# Designing a minibinder against a UbiC transcription regulator-associated domain

An exposed β-strand poses a particular chemical problem. Its backbone offers hydrogen bonds to a partner strand, but that partner must also accommodate the side chains around it. Here these included acidic, basic and hydrophobic groups, all close together. The target was a UbiC transcription regulator-associated domain-containing protein from Brachybacterium, possibly just one domain of it.

Target sequence: MTHADLPATRNDFLLASLAKPGDTHTLPGQAPSTITKVEEGIDLNFRRRVLIYTEASGPVPIDYSPRAYIPVTPA

Starting binder, 73 residues: MEIELESGGIFRAEADGNMLRFSPQPSESSKSELRRLRRLILESLVREGAKVSPALAAKYRRAINIFFDDLLQ

Backbone model:
């Protein structure tokens, strides 16, 4: 199964691979924060990662699977 | 390493701790340019890994091939 076969949203969550700078990311119980940068990563176990940086997180990204549905609202 | 793209902007490919990171996410306008630069990107990052060990260089080579095979298809 490829990422092209996955729906873009589920239950108002966005597929992590589609998140873009400018989108809004909201952790449970926290205020919404703007995504400032998104990086693609490959770890040394050869797993794909999506690294979401927000105004609230500063230099420390939130690391997601590209197949995860995450609490992001497109701008 | 950083590459100024003909399509505009700067593509970064960096080794950081136990991960290779690539930014920004490839777009349709940048994918073909990045495919043409595959060898340059691979050789640069593998060279960085080789400064540490042959084993790290091999891991970087494999990770970069995943990036190109999966993210830039």
């Amino acid at each position: 199964m490829t990422h092209a076969d996955l729906p873009a949203t589920r239950n108002d969550f966005l597929l992590a691979s589609l998140a873009k700078p400018g989108d809004t990311h909201t952790l449970p119980g926290q205020a919404p924060s703007t995504i400032t940068k998104v990086e693609e990563g490959i770890d040394l176990n050869f797993r794909r990662r999506v690294l979401i940086y927000t105004e609230a997180s500063g230099p420390v990204p939130i690391d997601y699977s590209p197949r995860a549905y995450i609490p992001v609202t497109p701008a | 390493m950083e590459i100024e793209l003909e399509s505009g902007g700067i593509f970064r490919a960096e080794a950081d701790g136990n991960m290779l990171r690539f930014s920004p996410q490839p777009s349709e306008s940048s994918k073909s340019e990045l495919r043409r630069l595959r060898r340059l990107i691979l050789e640069s990052l593998v060279r960085e890994g080789a400064k540490v060990s042959p084993a790290l260089a091999a891991k970087y080579r494999r990770a970069i091939n995943i990036f190109f095979d999966d993210l830039l298809q």

None of these binders was made or assayed, so every structure and binding effect is a prediction.

In the starting model, L20 and F22 on the binder's third strand formed backbone hydrogen bonds with target I42 and E40. The binder's second helix covered target I42, L44 and F46. Each mutant was built from the best design so far, called the baseline, and compared with it.

## 1. R21->E, S44->A and L71->A

Against the target, these mutations made for a much worse predicted binder. No reliable complex emerged. Binder R21 had formed a salt bridge with target E39 and rested on L51, so glutamate there would plausibly replace attraction with repulsion. However, binder L71 had also touched target E40, while S44 had no regular partner, and the three effects could not be separated.

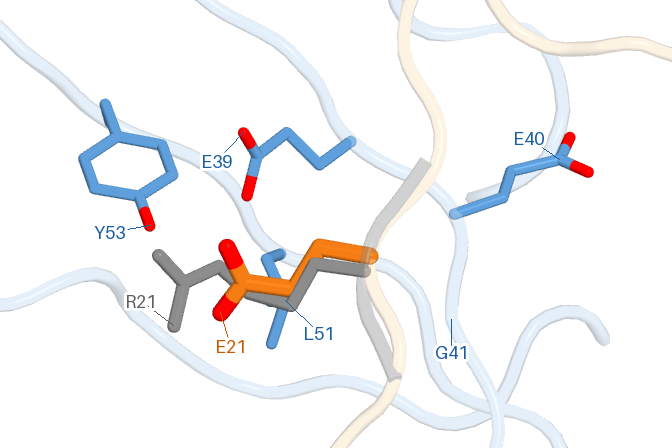
R21->E is shown near target E39, L51 and Y53, with the old side chain gray, the new one orange and target residues blue. Here and below, any dashes link polar atoms that lie close in one sampled model; the text goes by what most predictions agree on, which may be fewer bonds.

## 2. S23->N

The modeled complex suggested that S23->N loosened binding relative to the baseline. Both serine and asparagine lay against target E39 from the third strand, so the contacts did not explain the loss. A larger side chain may have fitted less comfortably there.

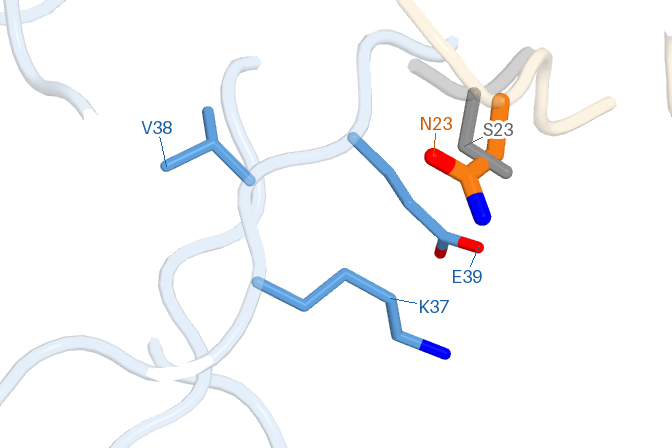
S23->N is shown beside target K37, V38 and E39.

## 3. Q25->E, L56->F and R62->L

On the target, these mutations were a probable wash. Loop residue Q25 had touched target V38 and hydrogen-bonded to E40. Glutamate lost both interactions and put a like charge against E40. In the second helix, F56 and L62 kept their predecessors' contacts with target L44 and F46, respectively, while K59 lost F46. Better hydrophobic packing might have offset the repulsion, but the baseline was retained.

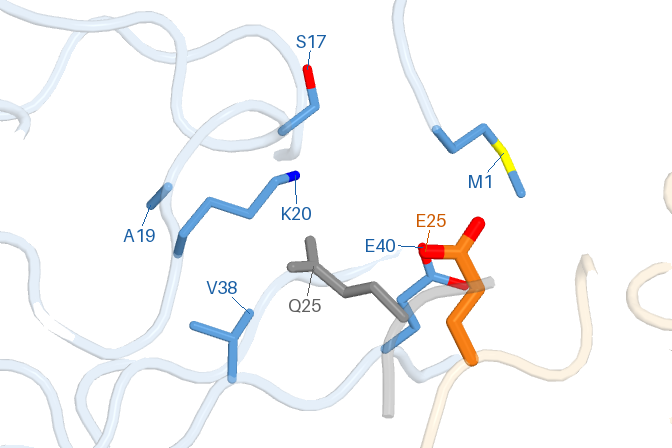
Q25->E is shown with nearby target residues, including V38 and E40.

## 4. E14->R

E14->R made for a better predicted binder. Glutamate on the second strand had lacked a consistent partner, whereas arginine formed a salt bridge with target E39. Binder K59 lost its contact with target F46, but the new charge pairing probably mattered more. R14 entered the baseline.

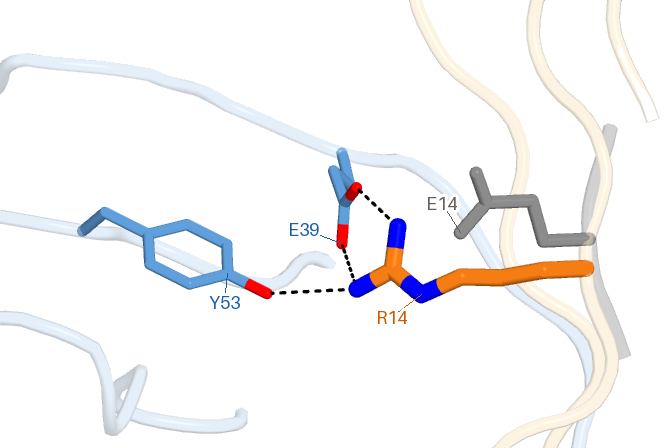
E14->R is shown with target E39 and Y53.

## 5. R21->K, Q25->P and P26->T

Modeling suggested that these mutations together tightened binding. R21 had touched target E39 and L51 and, in this baseline, hydrogen-bonded to Y53. Lysine kept only L51. In the loop, P25 preserved the packing on target V38 and E40, and T26 grazed E40 as proline had. Elsewhere, binder F67 gained a backbone hydrogen bond to target R48.

Proline restricts the backbone, so moving it may have reshaped the loop favorably, although no mutation could be credited alone. All three were carried forward.

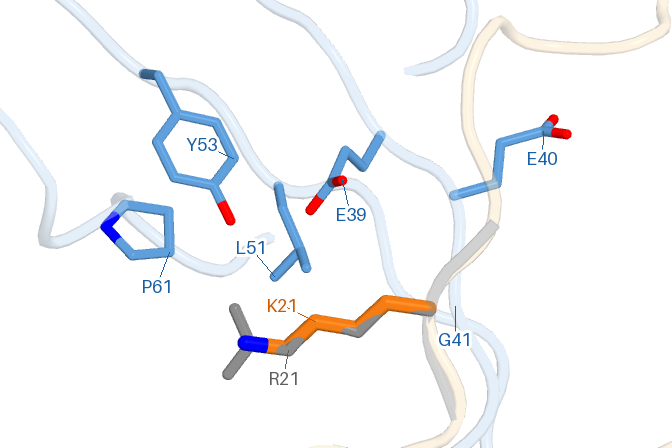
R21->K is shown among target residues including E39, L51 and Y53.

## 6. P25->Y, Y60->I and F67->M

The verdict on these mutations was a probable large impairment. Binder F67 had lain across target E40, G41, I42 and R48. Methionine only brushed E40, I42 and R48, and the backbone hydrogen bond disappeared. Likewise, I60 hardly reached target L44, where tyrosine had packed, and Y25 lost V38 and only grazed E40. Binder R14 also approached the like charge of target K37. Despite new contacts from binder L20 and K59, packing had thinned at every mutated position, which probably explained the loss.

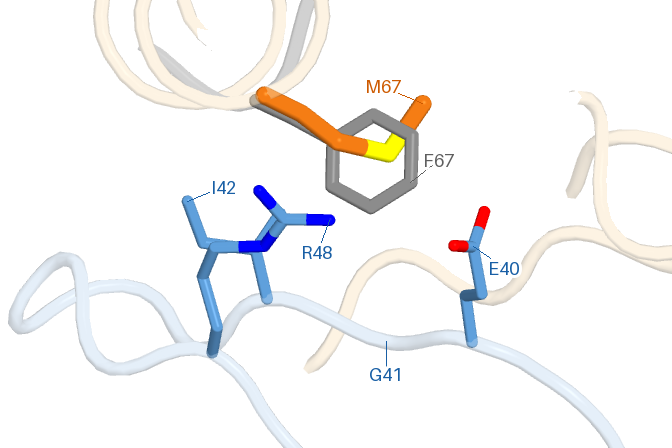
F67->M is shown against target E40, G41, I42 and R48.

## 7. M19->W, F22->N and A63->E

These mutations made for a far worse predicted binder, with no dependable binding arrangement. Binder M19 had fitted against target G41, D43, R49 and L51, where rigid tryptophan might have been too bulky. A63 had faced hydrophobic target I42 and F46, poor surroundings for a carboxylate. Asparagine could in principle keep F22's backbone bond to target E40, but it favors strands less. Any of these could have been responsible.

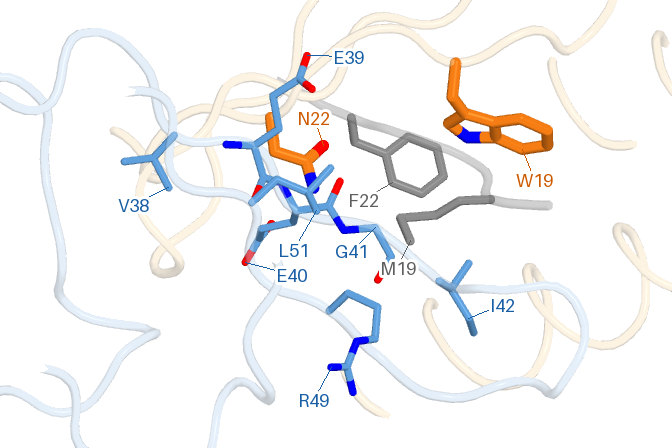
M19->W and F22->N are laid onto the earlier design's pose, near target E40, G41, R49 and L51.

## 8. F22->L, P24->M and I66->V

The model indicated that these mutations greatly loosened binding. L22 kept the backbone bond to target E40, and M24 reached target E39 and E40, where proline had made no lasting contact. The shorter V66 held target I42 but lost F46.

Binder M19, S23 and P25 also lost target D43, E39 and V38, respectively. L20 gained target I42, and R14 bonded to target Y53 but neared K37. Such scattered changes suggested that the binder had shifted on the site.

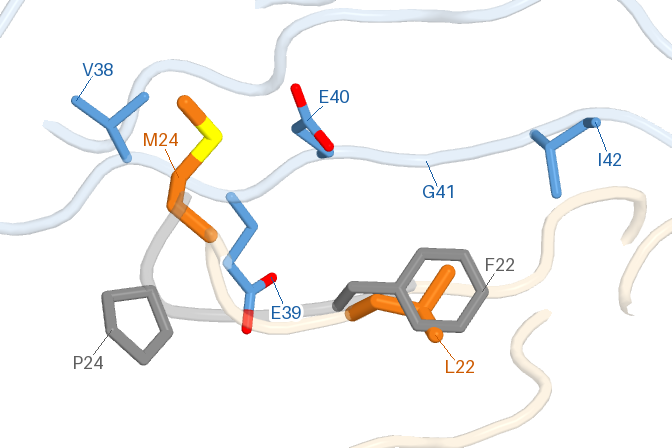
F22->L and P24->M are shown along target V38 through I42.

## 9. F22->K, F67->W and L71->A

Here the result was a probable severe impairment, and the binder could not be placed with confidence. Binder L71 had only skimmed target R48. Tryptophan may have overfilled the space F67 occupied over target E40, G41, I42 and R48. F22 had bonded to target E40 through its backbone, so its ring may have served mainly to support the binder's own fold, which lysine would do poorly.

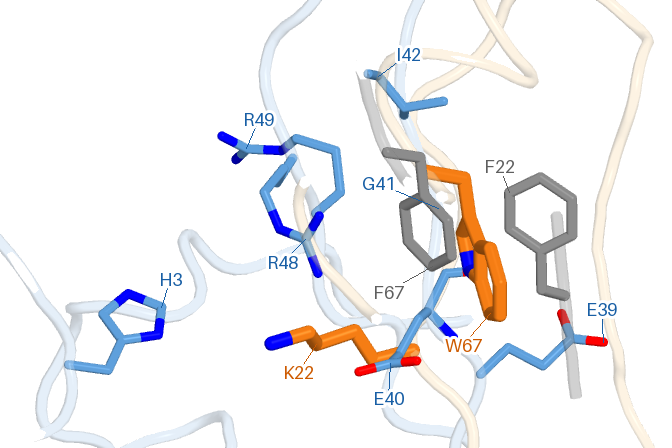
F67->W and F22->K are laid onto the earlier design's pose, near target E40, I42 and R48.

## 10. V52->K

V52->K left predicted binding essentially unchanged. Neither side chain engaged the target consistently from this position in the first helix, so the added charge had no evident partner. The baseline kept valine.

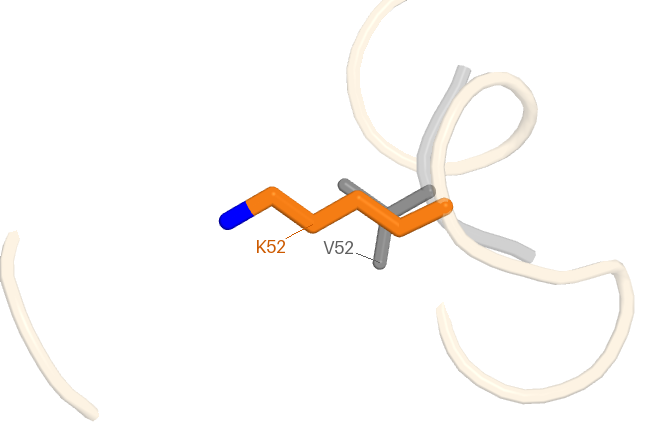
V52->K is shown with no target residue close enough to draw.

## 11. E6->S

The modeled complex suggested that E6->S did little to binding. This loop position had no persistent target contact before or after. Binder R14 picked up a hydrogen bond to target Y53 without an evident benefit, and the mutation was not kept.

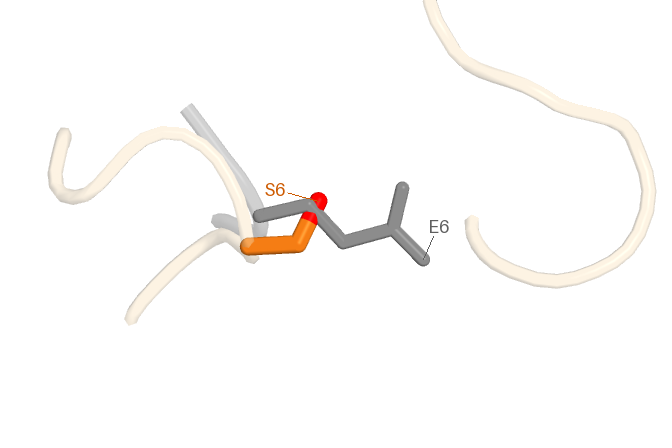
E6->S is shown with no target residue within drawing range.

## 12. L20->Q, F22->K and K59->R

This combination was a probable major impairment, yielding no credible complex. Binder L20 and F22 had paired with the backbone of target I42 and E40. Making both polar may have destabilized the strand that presented those bonds. K59->R was a milder substitution at a contact with target L44, but its effect was not isolated.

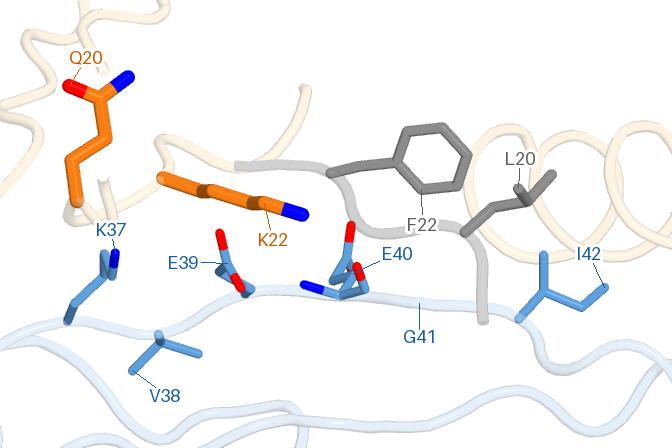
L20->Q and F22->K are laid onto the earlier design's pose, beside target K37 through I42.

## 13. R12->T, E33->D and L71->A

Against the target, these mutations made for a better predicted binder. Position 12 in the second strand and position 33 in the first helix had no regular target partners, before or after. A71 gave up leucine's glancing contact with target R48. Binder F67 lost its packing and backbone bond with R48 but gained target M1, while binder D70 moved against R48.

The end of the helix may have settled more favorably, though the responsible mutation remained unknown. All three were kept. L71->A had also appeared in mutants 1 and 9, a reminder that a poor combination says little about each member.

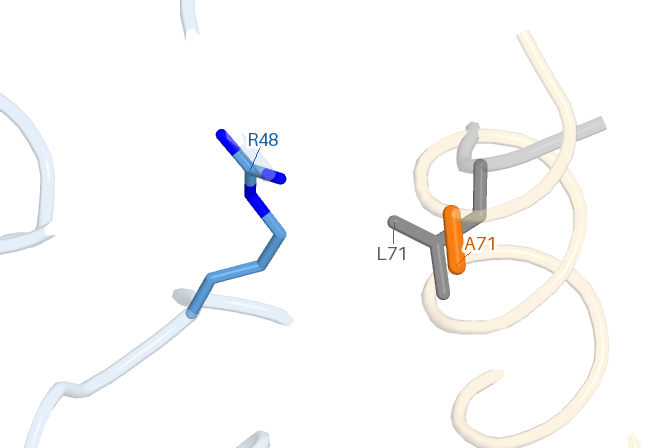
L71->A is shown near target R48.

## 14. N18->Y, L20->A and R62->Y

Modeling suggested that these mutations loosened binding. Loop residue Y18 kept the backbone bond to target L44, and Y62 still rested on target F46. A20 kept its backbone bond to target I42 but lost leucine's side-chain packing there, a plausible cost. Binder F67 also lost target M1, and R14 neared target K37. New contacts from binder R14 to target Y53 and binder L56 to target L44 apparently did not compensate.

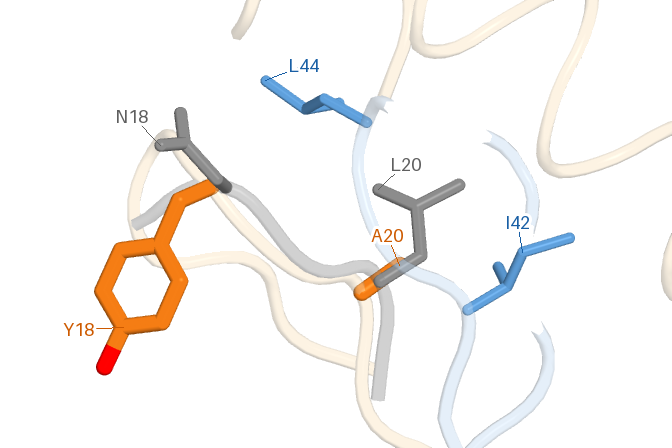
L20->A and N18->Y are shown with target I42 and L44.

## 15. L20->Y, F22->R and R62->D

These mutations were a probable large setback, leaving no trustworthy model of the complex. Again both strand residues paired with target I42 and E40 had changed, one becoming bulkier and the other charged. Aspartate at 62 also lacked the long aliphatic stem with which arginine could cover target F46. Both strand disruption and lost packing were plausible causes.

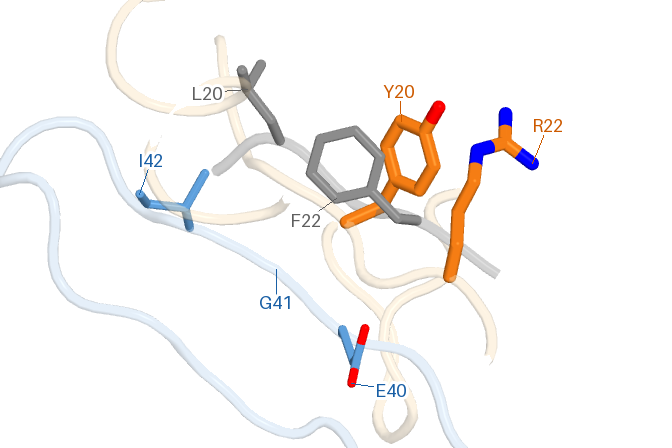
L20->Y and F22->R are laid onto the earlier design's pose, next to target E40, G41 and I42.

## 16. S23->D, K59->L and R62->F

Together these mutations made for a worse predicted binder. D23 still touched target E39 but brought a like charge to it. Like asparagine earlier, it was also larger than serine. L59 only brushed target L44 and F46, whereas lysine had packed on L44, and F62 kept target F46. Binder M19 lost target D43, and F67 lost target M1. Repulsion and looser packing may both have contributed.

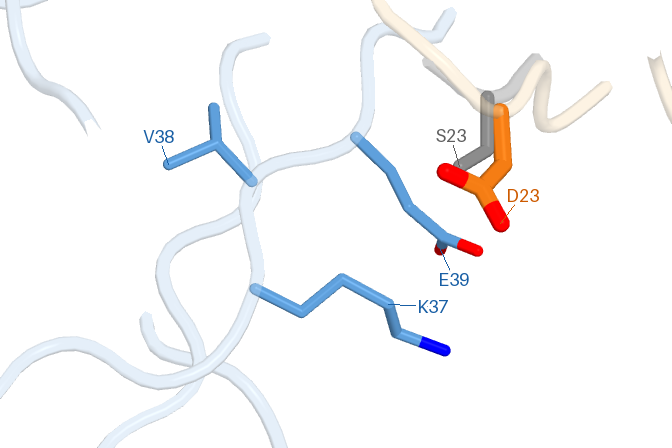
S23->D is shown beside target K37, V38 and E39.

## What the target asked of a binder

The best design was mutant 13, predicted to bind far better than the start and with a confidently modeled interface. It carried R12->T, E14->R, R21->K, Q25->P, P26->T, E33->D and L71->A.

Final sequence: MEIELESGGIFTARADGNMLKFSPPTSESSKSDLRRLRRLILESLVREGAKVSPALAAKYRRAINIFFDDALQ

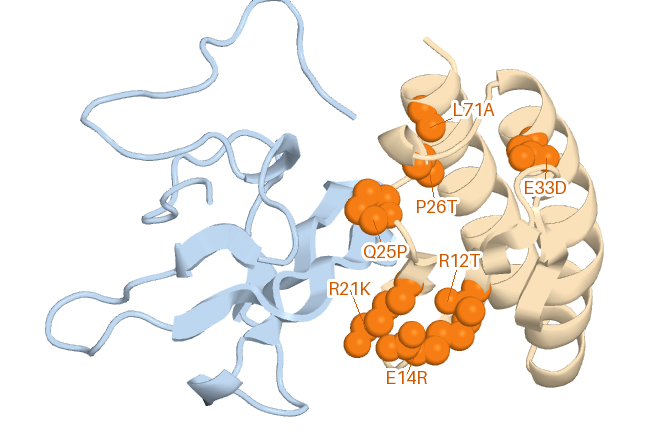
The final complex is shown with the target pale blue, the binder pale orange and side chains that differ from the start as orange spheres.

The predictions favored backbone pairing of binder N18, L20 and F22 with target L44, I42 and E40, supported by hydrophobic side chains at 20 and 22. Every mutant that replaced F22 fared far worse, although each carried other mutations. Alongside, the models retained flexible M19 and K21 against target L51, and P25 against V38 and E40.

They also favored close nonpolar cover for target I42, L44 and F46. This came from binder Y60, small A63, branched I66, aromatic F67 and the long stems of K59 and R62.

Around this patch, the predictions favored complementary polar groups. Binder R14 paired with target E39, the only gain traced to a single mutation. In the final model, binder D70 formed a salt bridge with target R48, and T26 hydrogen-bonded to target E40. Small serine was preferred at 23. The predictions argued against acidic side chains facing target E39, polar replacements at binder 20 and 22, and changes that thinned the helix's packing.